# A nanobody against a bacterial PilZ domain-containing protein

The starting design is a 117-residue nanobody that meets its target, a bacterial PilZ domain-containing protein, with all three CDR loops.

Target sequence: MTGDDRRRFERKPTSIRVEITHPAFGTIIGFARDISDGGASVLIENQPLPPVGTVVQVRFKKLVGSINSEPTDMRVMHHHRNVVGLMFAPQ

Starting nanobody: QLQLVESGGGLVQAGGSMRLSCAASGFTYILSNGWHRQAPGKQRELVAKIILDREEYDDSVKGRFTISRDNTKNTVYLQMNSLKVEDTAVYYCAAKILSPGGSSKYWGQGTQVTVSS

Predicted starting complex, target first:
């Protein structure tokens, strides 16, 4: 409602760092723009995007602490500019 | 043995408050916890979800319900305030976990919440 509330809303929130690994390209670093039960949208800058259809190993890390200590498999579903859509593999 | 156990349900008068708990055992790497509800004759619907440290709420409960998680107890809570008769339902706890092979979703058996006018 107030201008101060809008300024607080626009400050940079804590970002989740995403490490994407595959033998073909090593490790690509990105930042999650969104994480859902189905997957994640990851912003990748100044690095080639992993090809659509590739199954990659992914670690999510908070600025303080880790989320998963061992990588989890995700499939690259799509690209939009520098954003990669990843989907969790169902077990 | 992976297990989710809900507790805290019961009978409450409209306008009242109630806190539900869901204890998780045997899980590693929990991505998200959620509360769903199913009223008689209706489909199960998402009420609130916590993904990592981000909370999401159904519009019908915003401002009245709060989801929270205590990682030291592996327990997720749903604080329900200003309860209405239409909140009457069986409430289910859900968890989604990450593993090397992907993700899996698990459900509790549910706890009844009845709001009387």
């Amino acid at each position: 409602m107030t201008g101060d509330d809008r300024r607080r809303f626009e400050r940079k929130p804590t970002s989740i760092r995403v490490e994407i690994t595959h033998p073909a390209f090593g490790t690509i670093i990105g930042f999650a723009r969104d994480i859902s039960d189905g997957g994640a949208s990851v912003l990748i800058e100044n690095q080639p995007l992993p090809p659509v259809g590739t199954v990659v190993q992914v670690r999510f890390k908070k600025l303080v602490g880790s989320i998963n200590s061992e990588p989890t498999d995700m499939r690259v579903m799509h690209h939009h500019r520098n954003v990669v859509g990843l989907m969790f593999a169902p077990q | 043995q992976l297990q989710l156990v809900e507790s805290g349900g019961g009978l409450v008068q409209a306008g009242g408050s109630m806190r539900l708990s869901c204890a998780a055992s045997g899980f590693t790497y929990i991505l998200s916890n959620g509360w769903h509800r199913q009223a008689p004759g209706k489909q199960r619907e998402l009420v609130a979800k916590i993904i990592l440290d981000r909370e999401e709420y159904d519009d019908s409960v915003k401002g009245r319900f709060t989801i929270s998680r205590d990682n030291t107890k592996n327990t997720v809570y749903l604080q329900m305030n200003s309860l209405k008769v239409e909140d009457t339902a069986v409430y289910y706890c859900a968890a989604k976990i990450l593993s090397p092979g992907g993700s899996s979703k698990y459900w509790g058996q549910g706890t009844q919440v009845t709001v009387s006018s």

CDR1 reaches target N68, S69 and F88. CDR2 covers target I16 and I67 and forms salt bridges with target D34 and D37, while CDR3 lays its backbone along target T72, D73, A89 and Q91.

All structures, and all verdicts on binding, come from computation rather than measurement. Numbering is sequential along each chain, and residues belong to the nanobody unless marked as the target's.

## 1. K49Y + L98V

K49 pairs with target D37, and L98 rests on target F60, N68 and F88. Predicted engagement is comparable to that of the start, which remains the incumbent, or best design so far. Y49 hydrogen-bonds to target D37, perhaps offsetting the lost salt bridge, and V98 touches target T72 and F88.

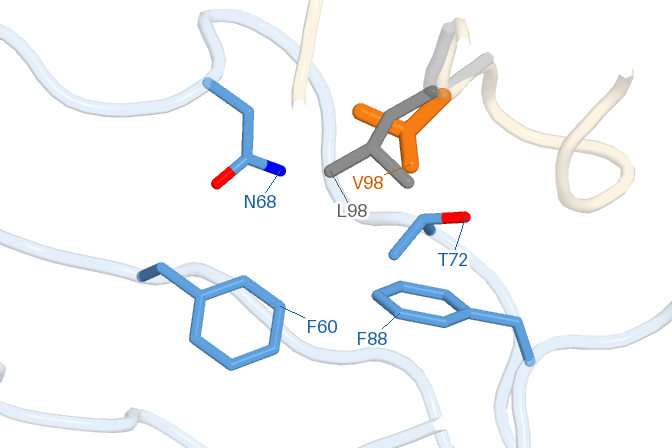
L98V near target F60, N68, T72 and F88, with the old side chain gray, the new orange and target residues blue. Each close-up shows one of several predicted models, with close polar atoms joined by dashes; only those that persist from model to model count as bonds in the text.

## 2. S32K + S99T

S32 hydrogen-bonds to target D37, and S99 to target T72 and Q91. The pair is predicted to be affinity-reducing. No reliable pose emerges; larger side chains may fit poorly here.

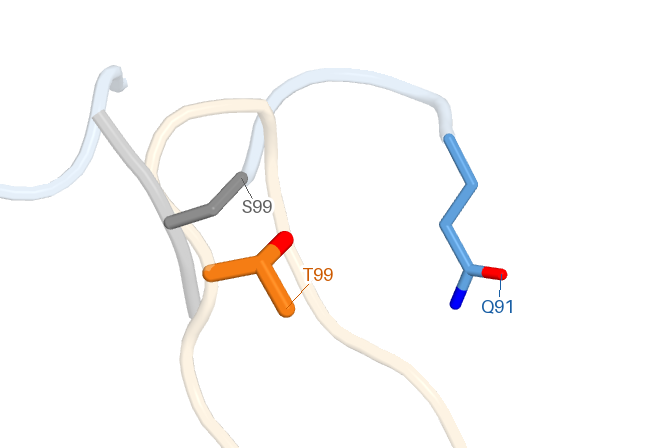
S99T beside target Q91.

## 3. L52Y + G101L

L52 lies against target I16 and I67, while G101 grazes target D73, A89 and Q91. In the model, the change likely disfavors complex formation. Placement is uncertain, but the aliphatic patch may suit leucine better than a ring.

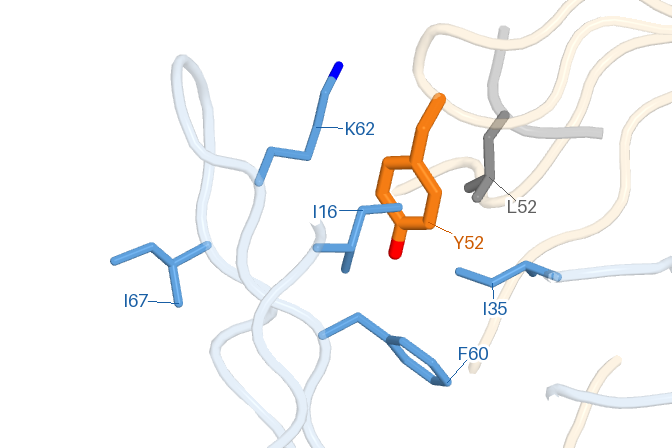
L52Y among target I16, I35, F60, K62 and I67.

## 4. I51P + G101A

I51 skims target I35 and S36, and G101 is similarly peripheral. Predicted engagement falls relative to the incumbent. Contacts are unresolved, though proline could distort CDR2.

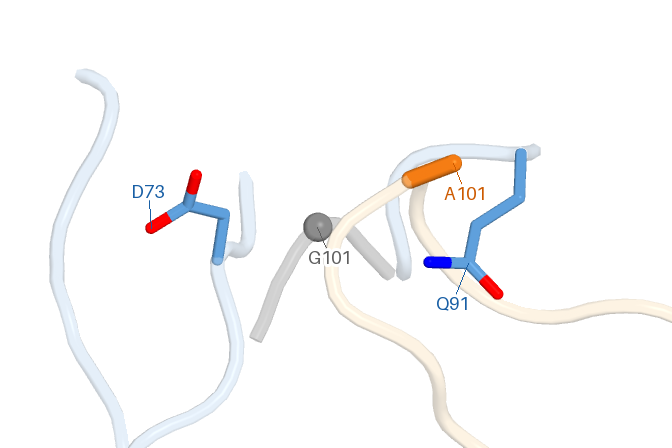
G101A overlaid on the incumbent's pose, near target D73 and Q91.

## 5. I51L + L98Q

I51 makes marginal contact, whereas L98 meets the rings of target F60 and F88. The computed verdict is affinity-reducing. No dependable pose results; burying a polar amide against those rings is a plausible cost.

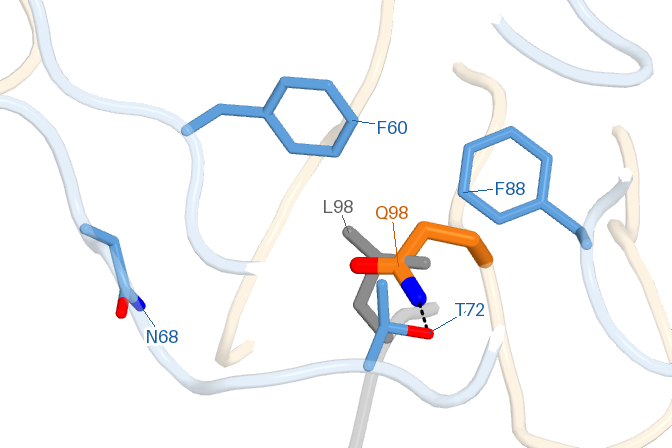
L98Q with target F60, N68, T72 and F88.

## 6. L52F + G102L

L52 covers target I16 and I67, and the G102 backbone bonds to target T72. These substitutions are expected to disfavor the complex. The geometry is unsettled, and added bulk at either site could be responsible.

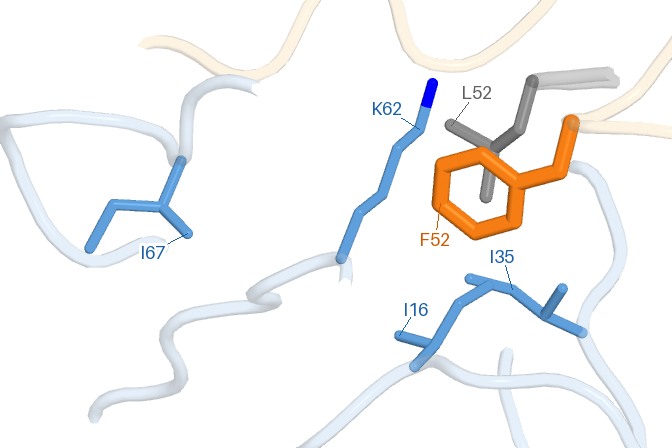
L52F with target I16, I35, K62 and I67.

## 7. Y29F + S104D

Y29 touches target N68 and hydrogen-bonds to target S69; S104 brushes target Q91. Modelled engagement is reduced. Without a trustworthy pose, the lost hydroxyl and added charge cannot be weighed separately.

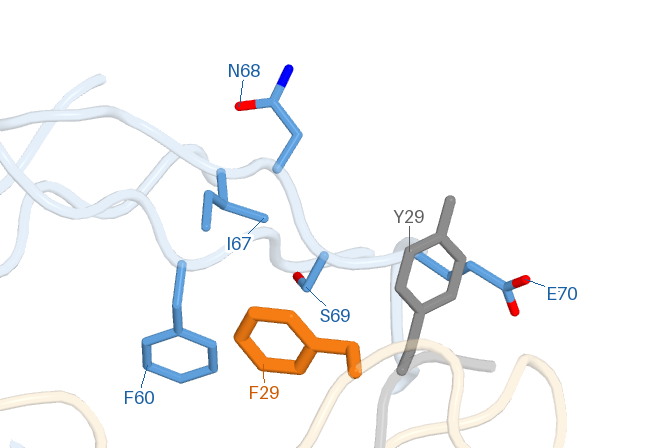
Y29F near target F60, I67, N68 and S69.

## 8. G102I + S104Y

G102 bonds to target T72, and S104 sits at the rim near target Q91. The prediction classes this pair as affinity-reducing. New contacts are unclear, but branched isoleucine may resist a backbone shape that glycine allows.

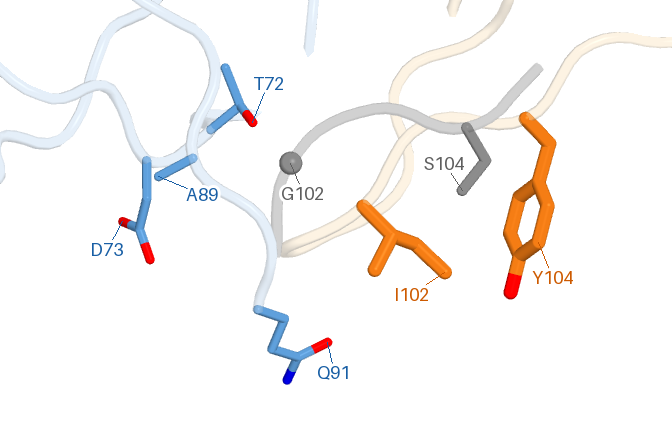
G102I + S104Y near target T72, D73, A89 and Q91.

## 9. L98V + P100L

L98 contacts target F60, N68 and F88, and P100 pairs its backbone with that of target D73. Computation suggests the change disfavors association, and yields no firm pose. Because L98V is tolerated in candidate 1, suspicion falls on P100L, although K49Y may compensate there.

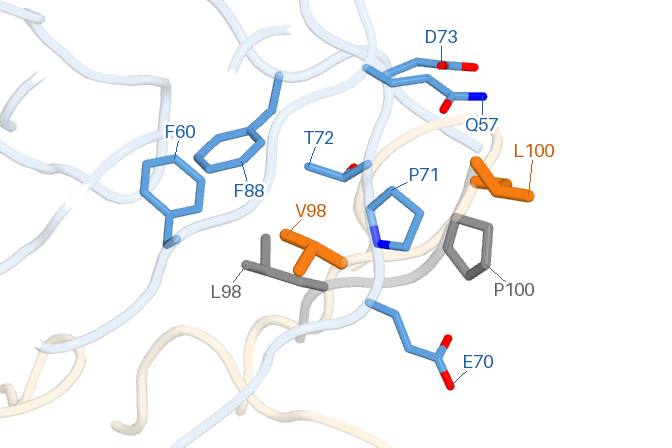
L98V + P100L with target F60, T72, D73 and F88.

## 10. D53Y + K96S

D53 scarcely reaches target K62, while K96 lies against target D37 and bonds to its backbone. Predicted engagement drops. The arrangement is undetermined, but serine may be too short to replace lysine's packing.

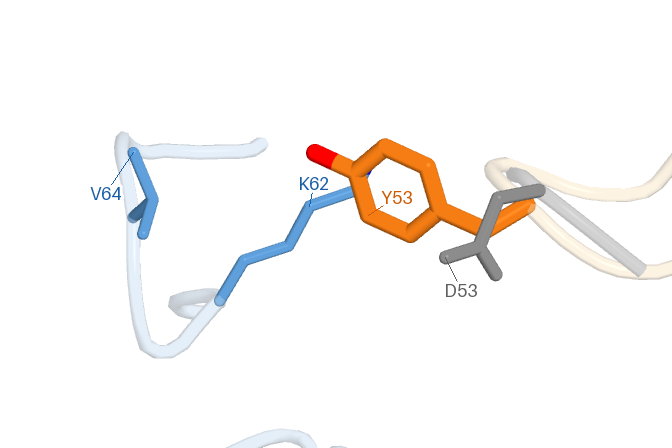
D53Y overlaid on the incumbent's pose, near target K62 and V64.

## 11. Y29W + G102A

Y29 rests on target N68 and S69, and G102 bonds to target T72. The pair is modelled as affinity-reducing, with no secure placement. Every candidate replacing G102 has fared worse, suggesting a need for glycine, although none changes it alone.

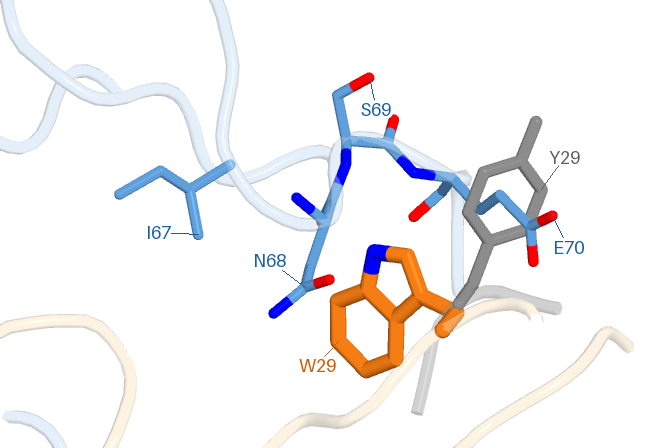
Y29W beside target I67, N68, S69 and E70.

## 12. L31Y + K96I

L31 in CDR1 touches target F88, and K96 in CDR3 bonds to the backbone of target D37. The change is predicted to favor complex formation, and this candidate becomes the incumbent.

Y31 hydrogen-bonds to the backbones of target S36 and G39 and nestles against target D37, F60 and F88. I96 still touches target D37 without the hydrogen bond. Elsewhere, R54 gains contact with target I35 and G102 loses its bond to target T72. Tyrosine plausibly suits a site that combines aromatic walls with available backbone partners, though I96 may contribute.

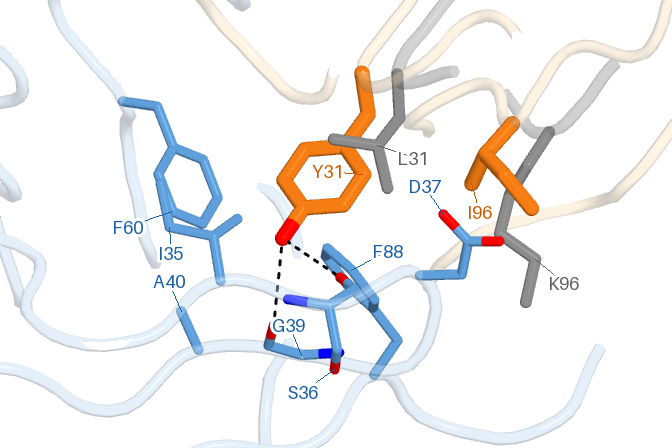
L31Y + K96I among target S36, D37, G39, F60 and F88.

## 13. I96Y + P100H

I96 leans on target D37, and P100 bonds to the backbone of target D73. Predicted engagement is greatly reduced relative to the new incumbent. No credible pose explains why; a ring at position 96 might crowd Y31, which also touches target D37.

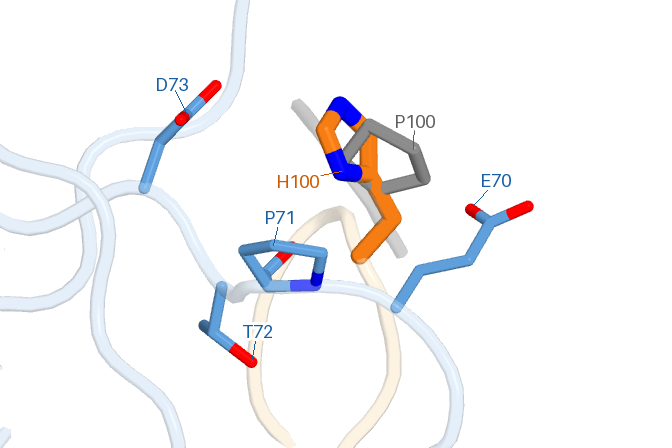
P100H near target E70, P71, T72 and D73.

## 14. Y31F + K105L

Y31 bonds to target S36 and G39, while K105 only grazes target D37. The computed effect is affinity-reducing. F31 touches target I35 and F88 but loses both hydrogen bonds, and L105 finds no lasting partner. This points to the tyrosine hydroxyl, although removing a positive charge near target D37 may also matter.

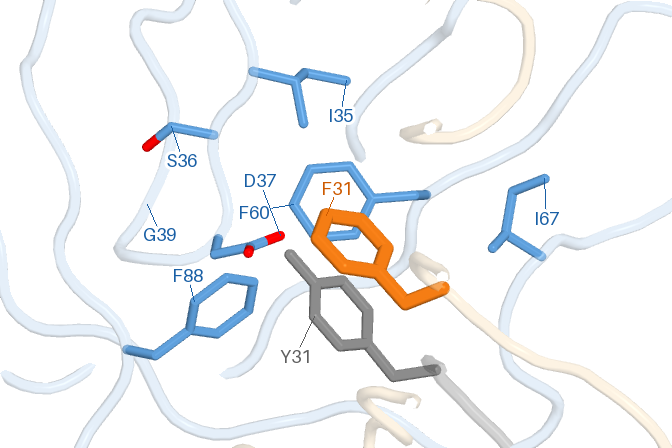
Y31F with target I35, S36, G39, F60 and F88.

## 15. Y31A + P100T

Y31 spans target S36, G39, F60 and F88, and P100 pairs with target D73. The substitutions are expected to disfavor the complex strongly. The pose is indeterminate, but alanine removes both ring and hydroxyl, probably leaving a cavity.

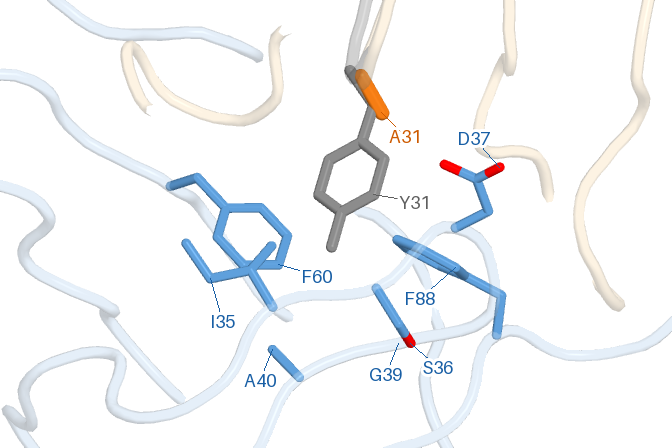
Y31A overlaid on the incumbent's pose, among target S36, G39, F60 and F88.

## 16. P100R + S103A

P100 bonds to the backbone of target D73, and S103 sits against target F88. Predicted engagement improves, and both substitutions carry forward.

R100 and A103 preserve those contacts, while L52 loses target I67 and S99 loses its bond to target Q91. The contacts do not explain the gain. Alanine may better suit the aromatic surface, or arginine the acidic neighborhood.

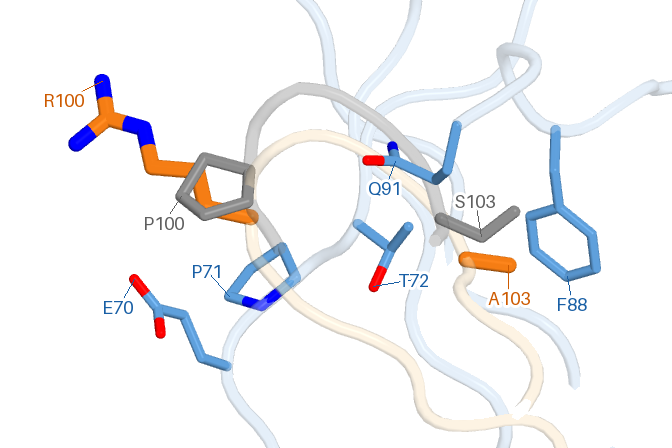
P100R + S103A near target E70, T72, F88 and Q91.

## 17. Y29N + G101S

Y29 now touches target I67 and N68 and bonds to the backbone of target F60; the G101 backbone bonds to target Q91. The pair is predicted to be affinity-enhancing and joins the incumbent.

N29 touches target N68 and hydrogen-bonds to both backbone and side chain of target S69, while S101 retains glycine's bond. L52 regains target I67, D53 meets target I16, and K105 forms a salt bridge with target D37. S32 loses its bond to target D37, and L98 its contact with target T72. A compact amide may fit this polar target loop better, though neither substitution is isolated.

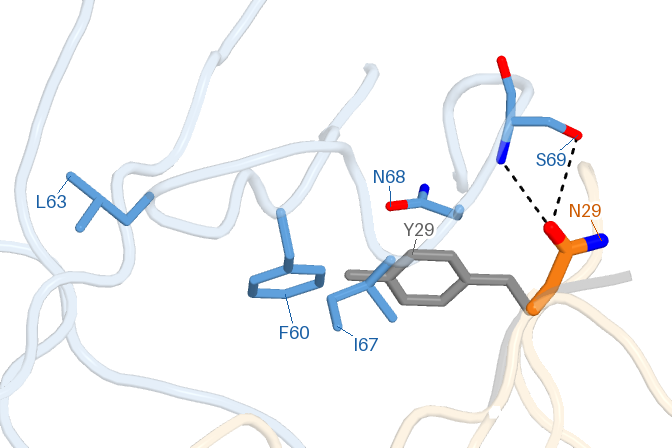
Y29N near target F60, I67, N68 and S69.

## 18. R54S + S101V

R54 lies against target R33 and I35 and bonds to the former's backbone, but sits near positively charged target R11. S101 bonds to target Q91. In the model, the change likely leaves complex formation unaffected, so the incumbent stays. S54 has no steady contact, while V101 keeps the backbone bond and adds packing against target Q91. Relief of repulsion may balance the lost contacts.

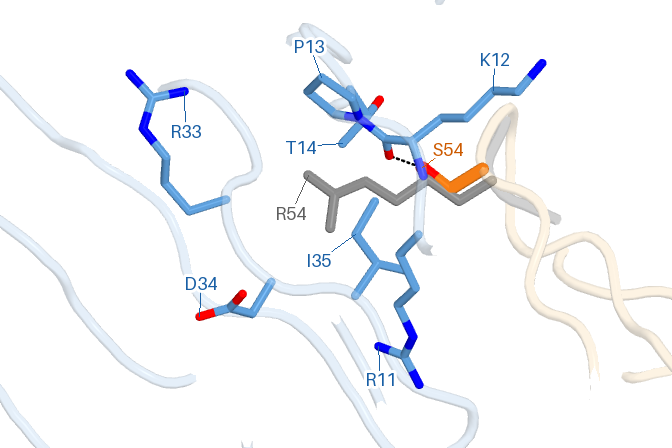
R54S near target R11, R33, D34 and I35.

## The final design and what the target wants

The best design is candidate 17, carrying Y29N + L31Y + K96I + P100R + G101S + S103A. Its predicted binding is far better than the start's, and its interface is modelled with confidence.

Final nanobody: QLQLVESGGGLVQAGGSMRLSCAASGFTNIYSNGWHRQAPGKQRELVAKIILDREEYDDSVKGRFTISRDNTKNTVYLQMNSLKVEDTAVYYCAAIILSRSGASKYWGQGTQVTVSS

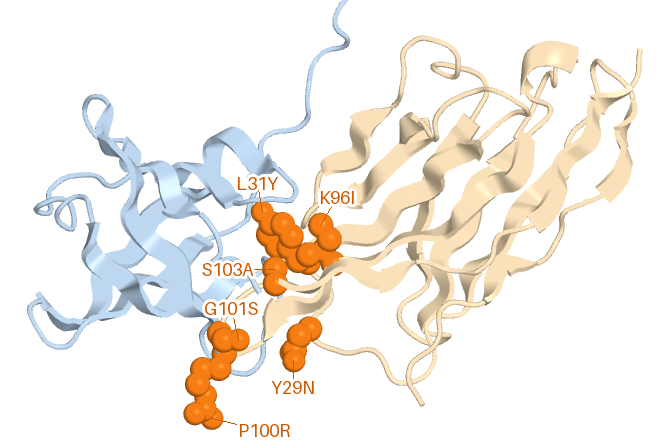
The final complex, with the target pale blue, the nanobody pale orange and side chains that differ from the start as orange spheres.

The predictions favor tyrosine at position 31, with its ring against target F60 and F88 and its hydroxyl reaching the backbones of target S36 and G39. Modest nonpolar side chains complete the packing: L52 on target I16, I35, F60 and I67, I96 against target D37, and L98 and A103 on target F88.

Around this core, the favored design places a small amide, N29, at target S69, and positive K49 and K105 beside target D37. Positions 99 to 101 bond through their backbones to target T72, D73 and Q91. Arginine is the only replacement at 100 found in an improved candidate, while position 54 appears more forgiving.

The predictions discourage stripping the hydroxyl or ring from Y31, adding rings at 52 or 96, making 98 polar and replacing G102. Each caution rests on paired substitutions, so the blame on any single position remains an inference.